# Fitting a minibinder to a bacterial ferritin-like protein

A tryptophan stands out on this site of a bacterial iron-binding ferritin-like antioxidant protein, forming a hydrophobic patch with nearby methionine and phenylalanine side chains. The site also includes a proline-methionine loop and a helix bearing hydroxyl and acidic groups. A 77-residue minibinder lays two helices across it.

Target sequence: MHMDTGISTEDRAKIVDSLSTVLGDAFMLYLKTHNFHWNVTGPMFSTLHVMFEEQYTEQWNALDEIAERIRALGHFAPATSKRYVELSSIKEEPEVLSAKEMIRQLVEGNEILVRTMRQGVKVADDLDDFPTADMLTTRMEVHEKNAWMLRSFLEQGAGASQGDASSD

Starting binder: SRRRSREEEALEEIDEDDVEYYEDMAEALEFMKKMFEEDLKKPKRKKKGKDPKRFRKYLKLFEKDEKSIRKILRRAR

Here is the predicted structure of the unmutated complex.
Amino acid sequence: MHMDTGISTEDRAKIVDSLSTVLGDAFMLYLKTHNFHWNVTGPMFSTLHVMFEEQYTEQWNALDEIAERIRALGHFAPATSKRYVELSSIKEEPEVLSAKEMIRQLVEGNEILVRTMRQGVKVADDLDDFPTADMLTTRMEVHEKNAWMLRSFLEQGAGASQGDASSD
Amino acid sequence: SRRRSREEEALEEIDEDDVEYYEDMAEALEFMKKMFEEDLKKPKRKKKGKDPKRFRKYLKLFEKDEKSIRKILRRAR
């Protein structure tokens, strides 16, 4: 059946390419956050164990939203671990890390995903796919808040040192 | 099999070089606690869609970990 929602077959494919990259990054961030929920140690265990769980749960639910948007645009969603690794810029973490390094990597991962989603918003908006642009804009806000909350644990020491080095 | 003993051992093995990091963590937890407490004081209309139970859960977690860290710092000083 030919789809006729007002966006051409060619334009839907371009949007799906962008959403597929978003999905890959989103899955890899979810997996890393879940990994760190399992493996975090130290005196902040109670806070981080719960915080990482809430973040990965929200991220996991959002995967469905992204993948089903791809389906609504008439394409099958990427759905294998190999494909997600290929699509994503977020690196897997094979080692068990300190809590501080876990937090730093999650800040990085949330920021990578925000940038990928920002590009997706531009593609979708340029092609009049307003539902996709709206969904990704909402997702960006979530990940920016996650990064801010995580970064707050680092900025008490690391952020100040980093600023001093770069400004000189 | 003694969970409390394992936690106490981890707390006693904090390197003195980590003291500044732990002080920074305690300050971050106190900041987050104050922020969540202020948000809970807002009228229900102004915090539309927020879950007070979630905020109260986090307040307990922040306080628990802050107390644990400050106990470590007192012993390390």

All structures and binding effects here come from computation, not measurement. Each trial mutates the template, meaning the best design so far.

## The N-terminal loop and the contacts around target P43 to T47

Trial 1 changes S to G at position 5, where the binder's serine has no lasting contact with the target. Predicted affinity rises, and G5 joins the template. Glycine makes no steady contact either, so the interface does not explain the gain.

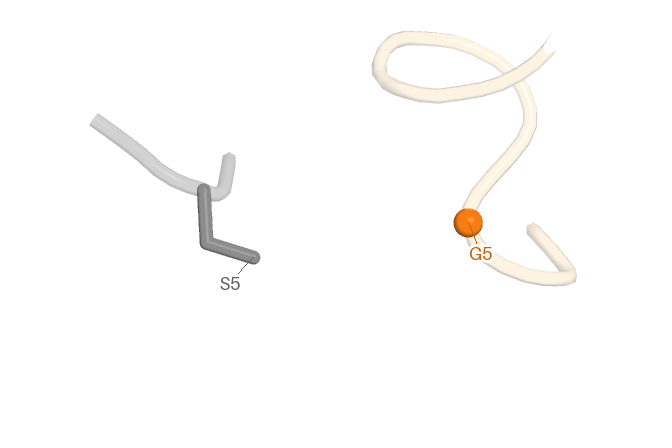
S to G at position 5, with the old binder overlaid on the new pose and no target residue near enough to draw (close-ups show old side chains gray, new ones orange and target residues blue). Here and below, any dashes link polar atoms that lie close in one sampled model; the discussion ignores those that don't recur across predictions.

Trial 2 changes D to S at position 65. The aspartate rests against target M44 and S46 and hydrogen-bonds to the backbones and side chains of S46 and T47. The mutation is expected to reduce affinity, so D65 stays. Serine still touches M44 and bonds to T47, and it reaches the P43 backbone, but the bonds to S46 and the T47 backbone disappear. A short hydroxyl probably cannot replace a carboxylate that accepts several hydrogen bonds at once.

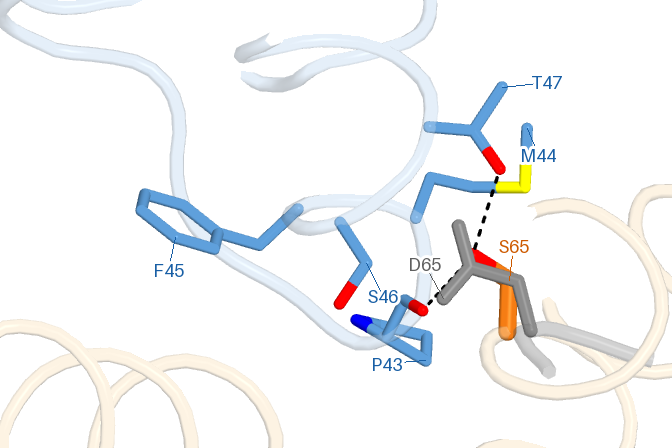
D to S at position 65, beside target P43, M44, S46 and T47.

Trial 3 changes I to Y at position 69, which leans on target P43. Predicted affinity falls sharply, and the template keeps isoleucine. No reliable bound arrangement emerges, leaving no new contacts to inspect. The ring may be too bulky to fit against this loop.

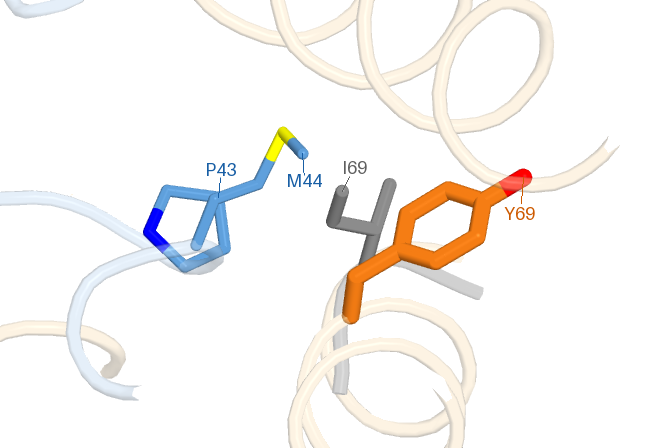
I to Y at position 69, with target P43 and M44.

## Side-chain packing along both helices

Trial 4 changes Y to F at position 21, where the tyrosine lies against target K100. This variant is expected to be a weaker binder and is dropped. Phenylalanine still meets K100, while on the other helix binder D65 loses a hydrogen bond to target S46. The tyrosine hydroxyl may help seat the binder, though the local contacts do not show how.

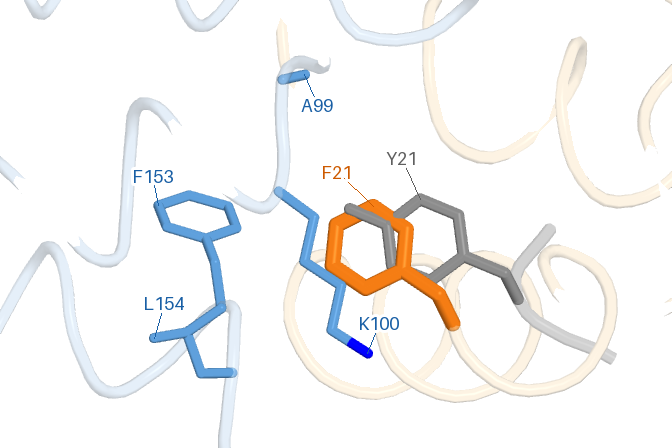
Y to F at position 21, near target A99, K100, F153 and L154.

Trial 5 changes L to A at position 61. The leucine touches target S46, T47 and V50, and its backbone hydrogen-bonds to T47. The mutation is predicted to stabilize the complex and is carried forward. Alanine keeps that bond and the contacts with S46 and V50. The binder shifts, giving up hydrogen bonds from its Y58 and K64 but bringing its M25 and L29 onto target F153. A smaller side chain plausibly lets helix 1 settle onto the hydrophobic patch.

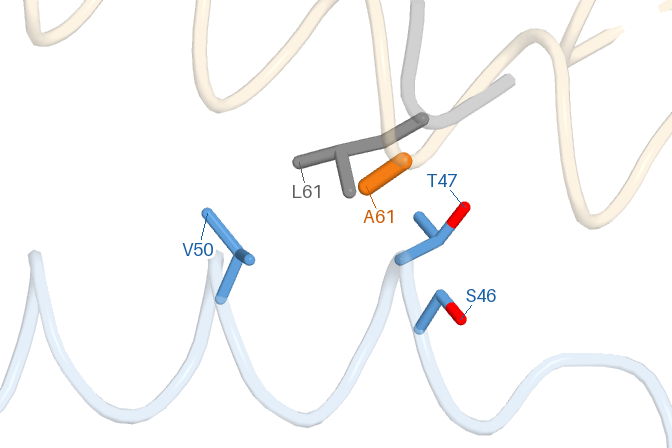
L to A at position 61, facing target S46, T47 and V50.

Trial 6 combines E to D at position 9, L to F at position 29 and I to M at position 72. Binder E9 has no steady partner, L29 sits against target M44, T47 and F153, and I72 grazes target P43. Predicted affinity falls, and none of these is kept. F29 has the same partners as leucine and M72 rests on P43, but the binder moves, pulling its M32 off target W148 and M149. The larger ring may lever helix 1 away, although no mutation is tested alone.

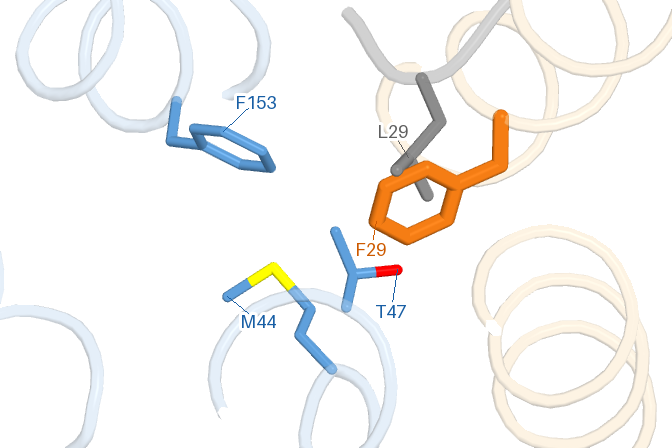
L to F at position 29, among target M44, T47 and F153.

## The patch around target W148

Trial 7 changes D to N at position 24, M to N at position 25 and M to F at position 32. Binder D24 skims target E155 and Q156; M25 contacts M44, F153 and L154; and M32 contacts W148, M149 and F153. Together the mutations are expected to enhance affinity greatly, and all enter the template.

N24 now hydrogen-bonds to the target's L154 backbone and lies against L154 and E155, while N25 retains only M44. F32 covers W148, M149, S152 and F153, and binder F31 joins it on W148. Broader aromatic packing and the new hydrogen bond could both contribute, but their shares cannot be separated.

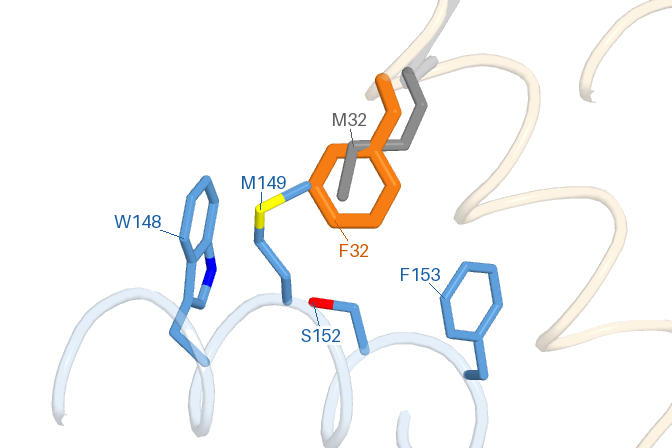
M to F at position 32, against target W148, M149, S152 and F153.

Trial 8 changes F to L at position 32, replacing the ring that spans this patch. The swap is predicted to destabilize the complex, so F32 remains. Leucine holds target M149 and F153 but loses W148 and S152. Hydrophobicity alone seems insufficient here, and the ring's reach and flat face probably matter.

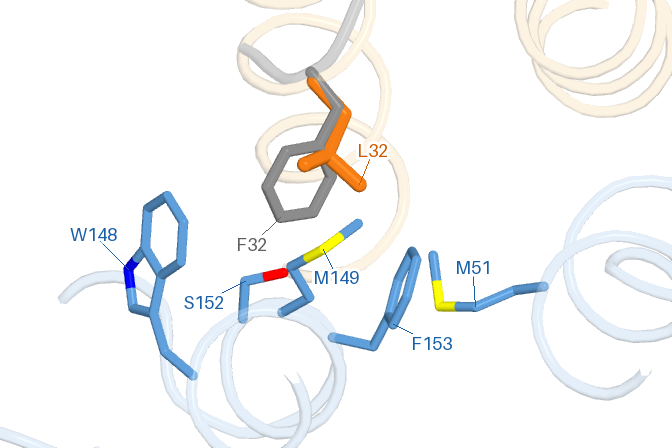
F to L at position 32, with target M51, W148, M149, S152 and F153.

## The rim and the outward-facing positions

Trial 9 changes I to V at position 69, which now touches target P43 and M44. Predicted affinity is essentially unchanged, and I69 stays. Valine keeps only M44. Read alongside the tyrosine result, this suggests that the position tolerates trimming much better than added bulk.

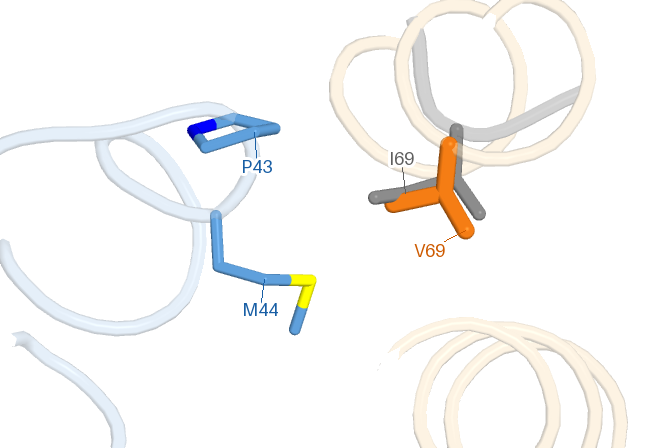
I to V at position 69, beside target P43 and M44.

Trial 10 changes E to D at position 23, a helix 1 residue with no regular target partner. The variant is expected to bind about as well and is not adopted. Aspartate also stays free of steady contacts and preserves the charge, which probably explains the result.

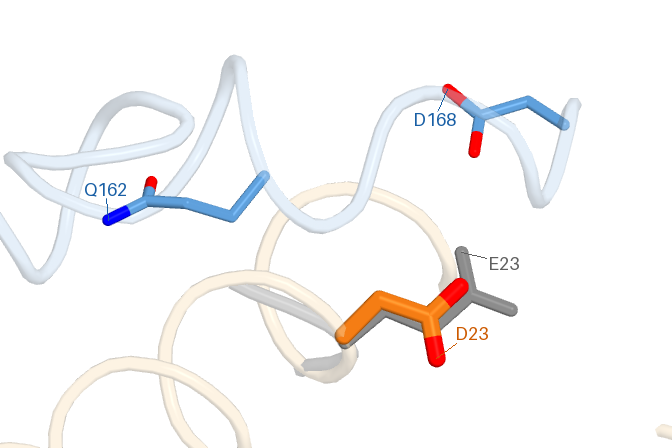
E to D at position 23, with target Q162 and D168.

Trial 11 changes K to R at position 57, where lysine lies on target V50 and forms a salt bridge with E53. The predicted stability of the complex holds level, so K57 remains. Arginine makes both interactions, suggesting that either long, positive side chain serves.

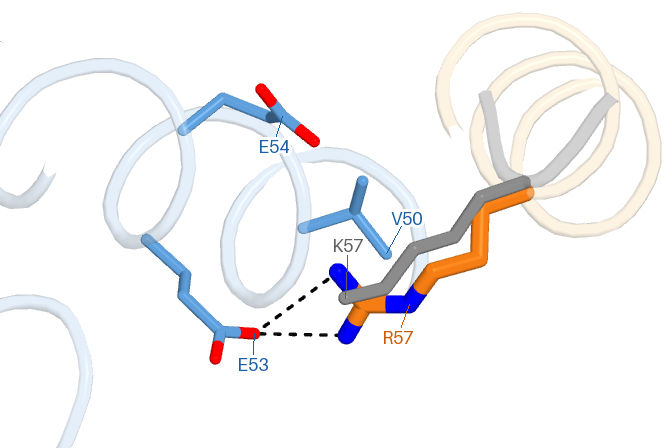
K to R at position 57, facing target V50, E53 and E54.

Trial 12 changes R to Q at position 56, which has no persistent target contact. Little effect on affinity is expected, and the template stands. Glutamine finds no partner either, so this charge seems dispensable for binding.

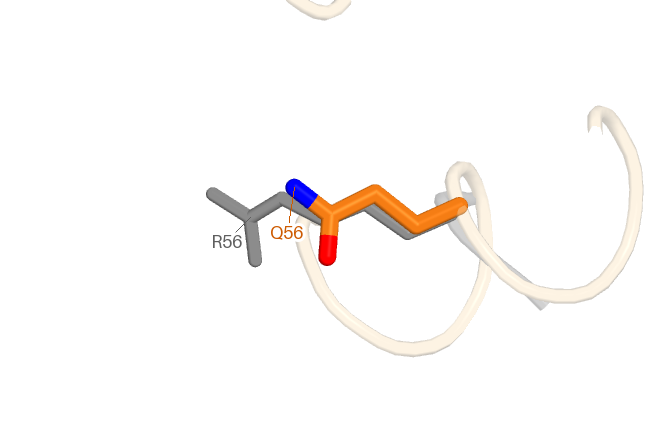
R to Q at position 56, with no target residue close enough to show.

Trial 13 changes E to A at position 27, where glutamate only brushes target Q156. Predicted affinity hardly moves, and E27 is retained. Alanine has no steady contact, implying that the original touch adds little.

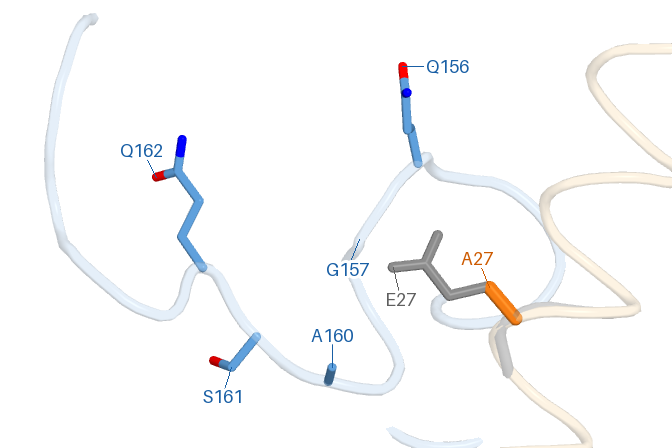
E to A at position 27, near target Q156, G157 and A160.

Trial 14 combines S to D at position 1, E to V at position 9 and K to R at position 57. The first two are loop residues without regular partners, while K57 meets target V50 and E53. The result is expected to be a comparable binder, and the template is unchanged. D1 and V9 remain unengaged, and R57 adds a salt bridge to target E54. Surface salt bridges often yield little because water competes for the charges, which may apply here.

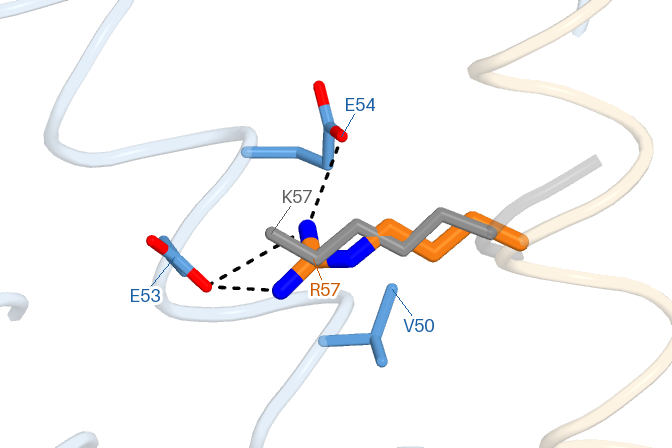
K to R at position 57, alongside target V50, E53 and E54.

Trial 15 changes S to D at position 68, on the fringe of target P43. The mutation is predicted to leave the complex about as stable and is set aside. Aspartate is just as marginal, probably too loosely engaged for its charge to matter.

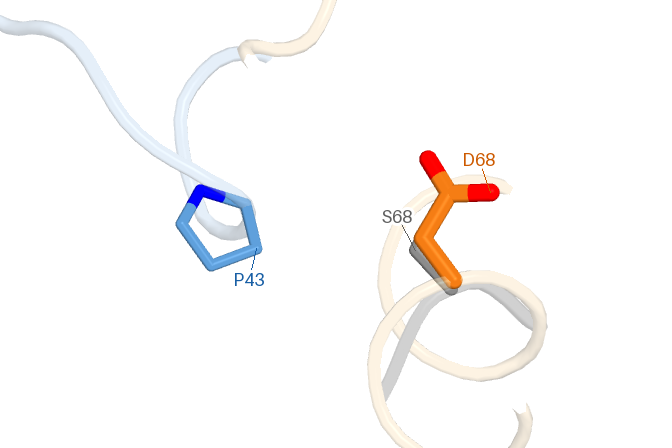
S to D at position 68, next to target P43.

Trial 16 changes N to Q at position 24, where asparagine touches target L154 and E155 and bonds to the L154 backbone. Predicted affinity stays about the same, so N24 remains. Glutamine bonds instead to the backbones of S152, E155 and Q156 and lies along F153 to Q156. Either amide apparently suits this stretch, and extra contacts need not mean a gain.

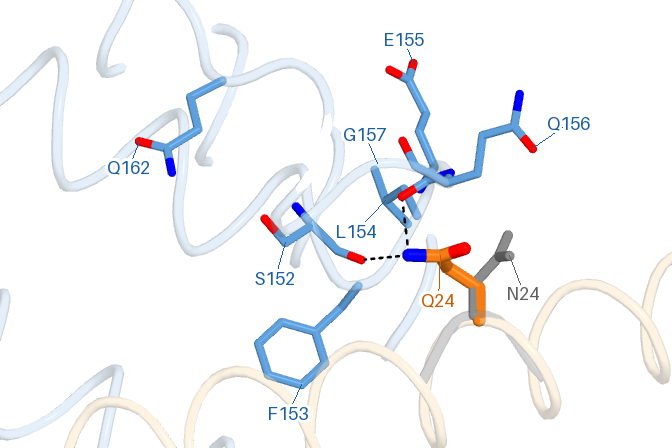
N to Q at position 24, along target S152 to G157.

## What this target wants

The best design overall carries G5, N24, N25, F32 and A61, and is expected to be a much stronger binder than the starting one.

Final binder: SRRRGREEEALEEIDEDDVEYYENNAEALEFFKKMFEEDLKKPKRKKKGKDPKRFRKYLKAFEKDEKSIRKILRRAR

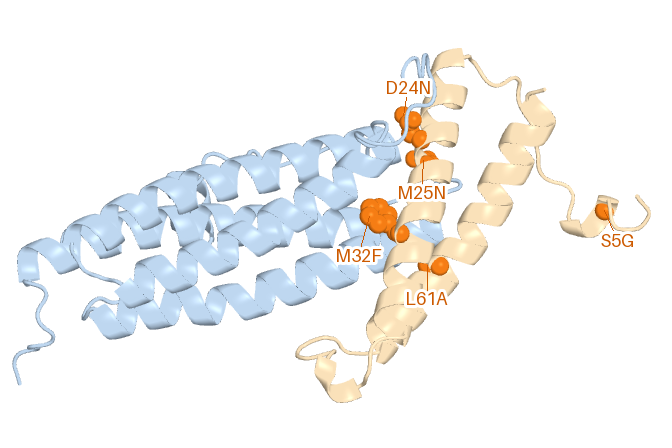
The final complex, with the target pale blue, the binder pale orange and side chains that differ from the start shown as orange spheres.

On binder helix 1, the predictions favor a hydrophobic face over target W148, M149 and F153, with an aromatic ring at position 32 supported by A28, L29, F31, M35 and F36. They prefer tyrosine to phenylalanine at position 21 and accept either amide at position 24 for bonding to the target backbone.

On helix 2, they favor aspartate at position 65 for target S46 and T47, a small residue at 61, and a compact aliphatic one at 69. Binder Y58 covers target V50, M51 and E54, and either lysine or arginine at 57 pairs with E53. Away from the interface, glycine at 5 is favored for unclear reasons.

The predictions argue against a large ring at 69, serine at 65, leucine at 32 and, less certainly, extra bulk at 29 or 72. The charge changes tried at peripheral positions bring no predicted benefit.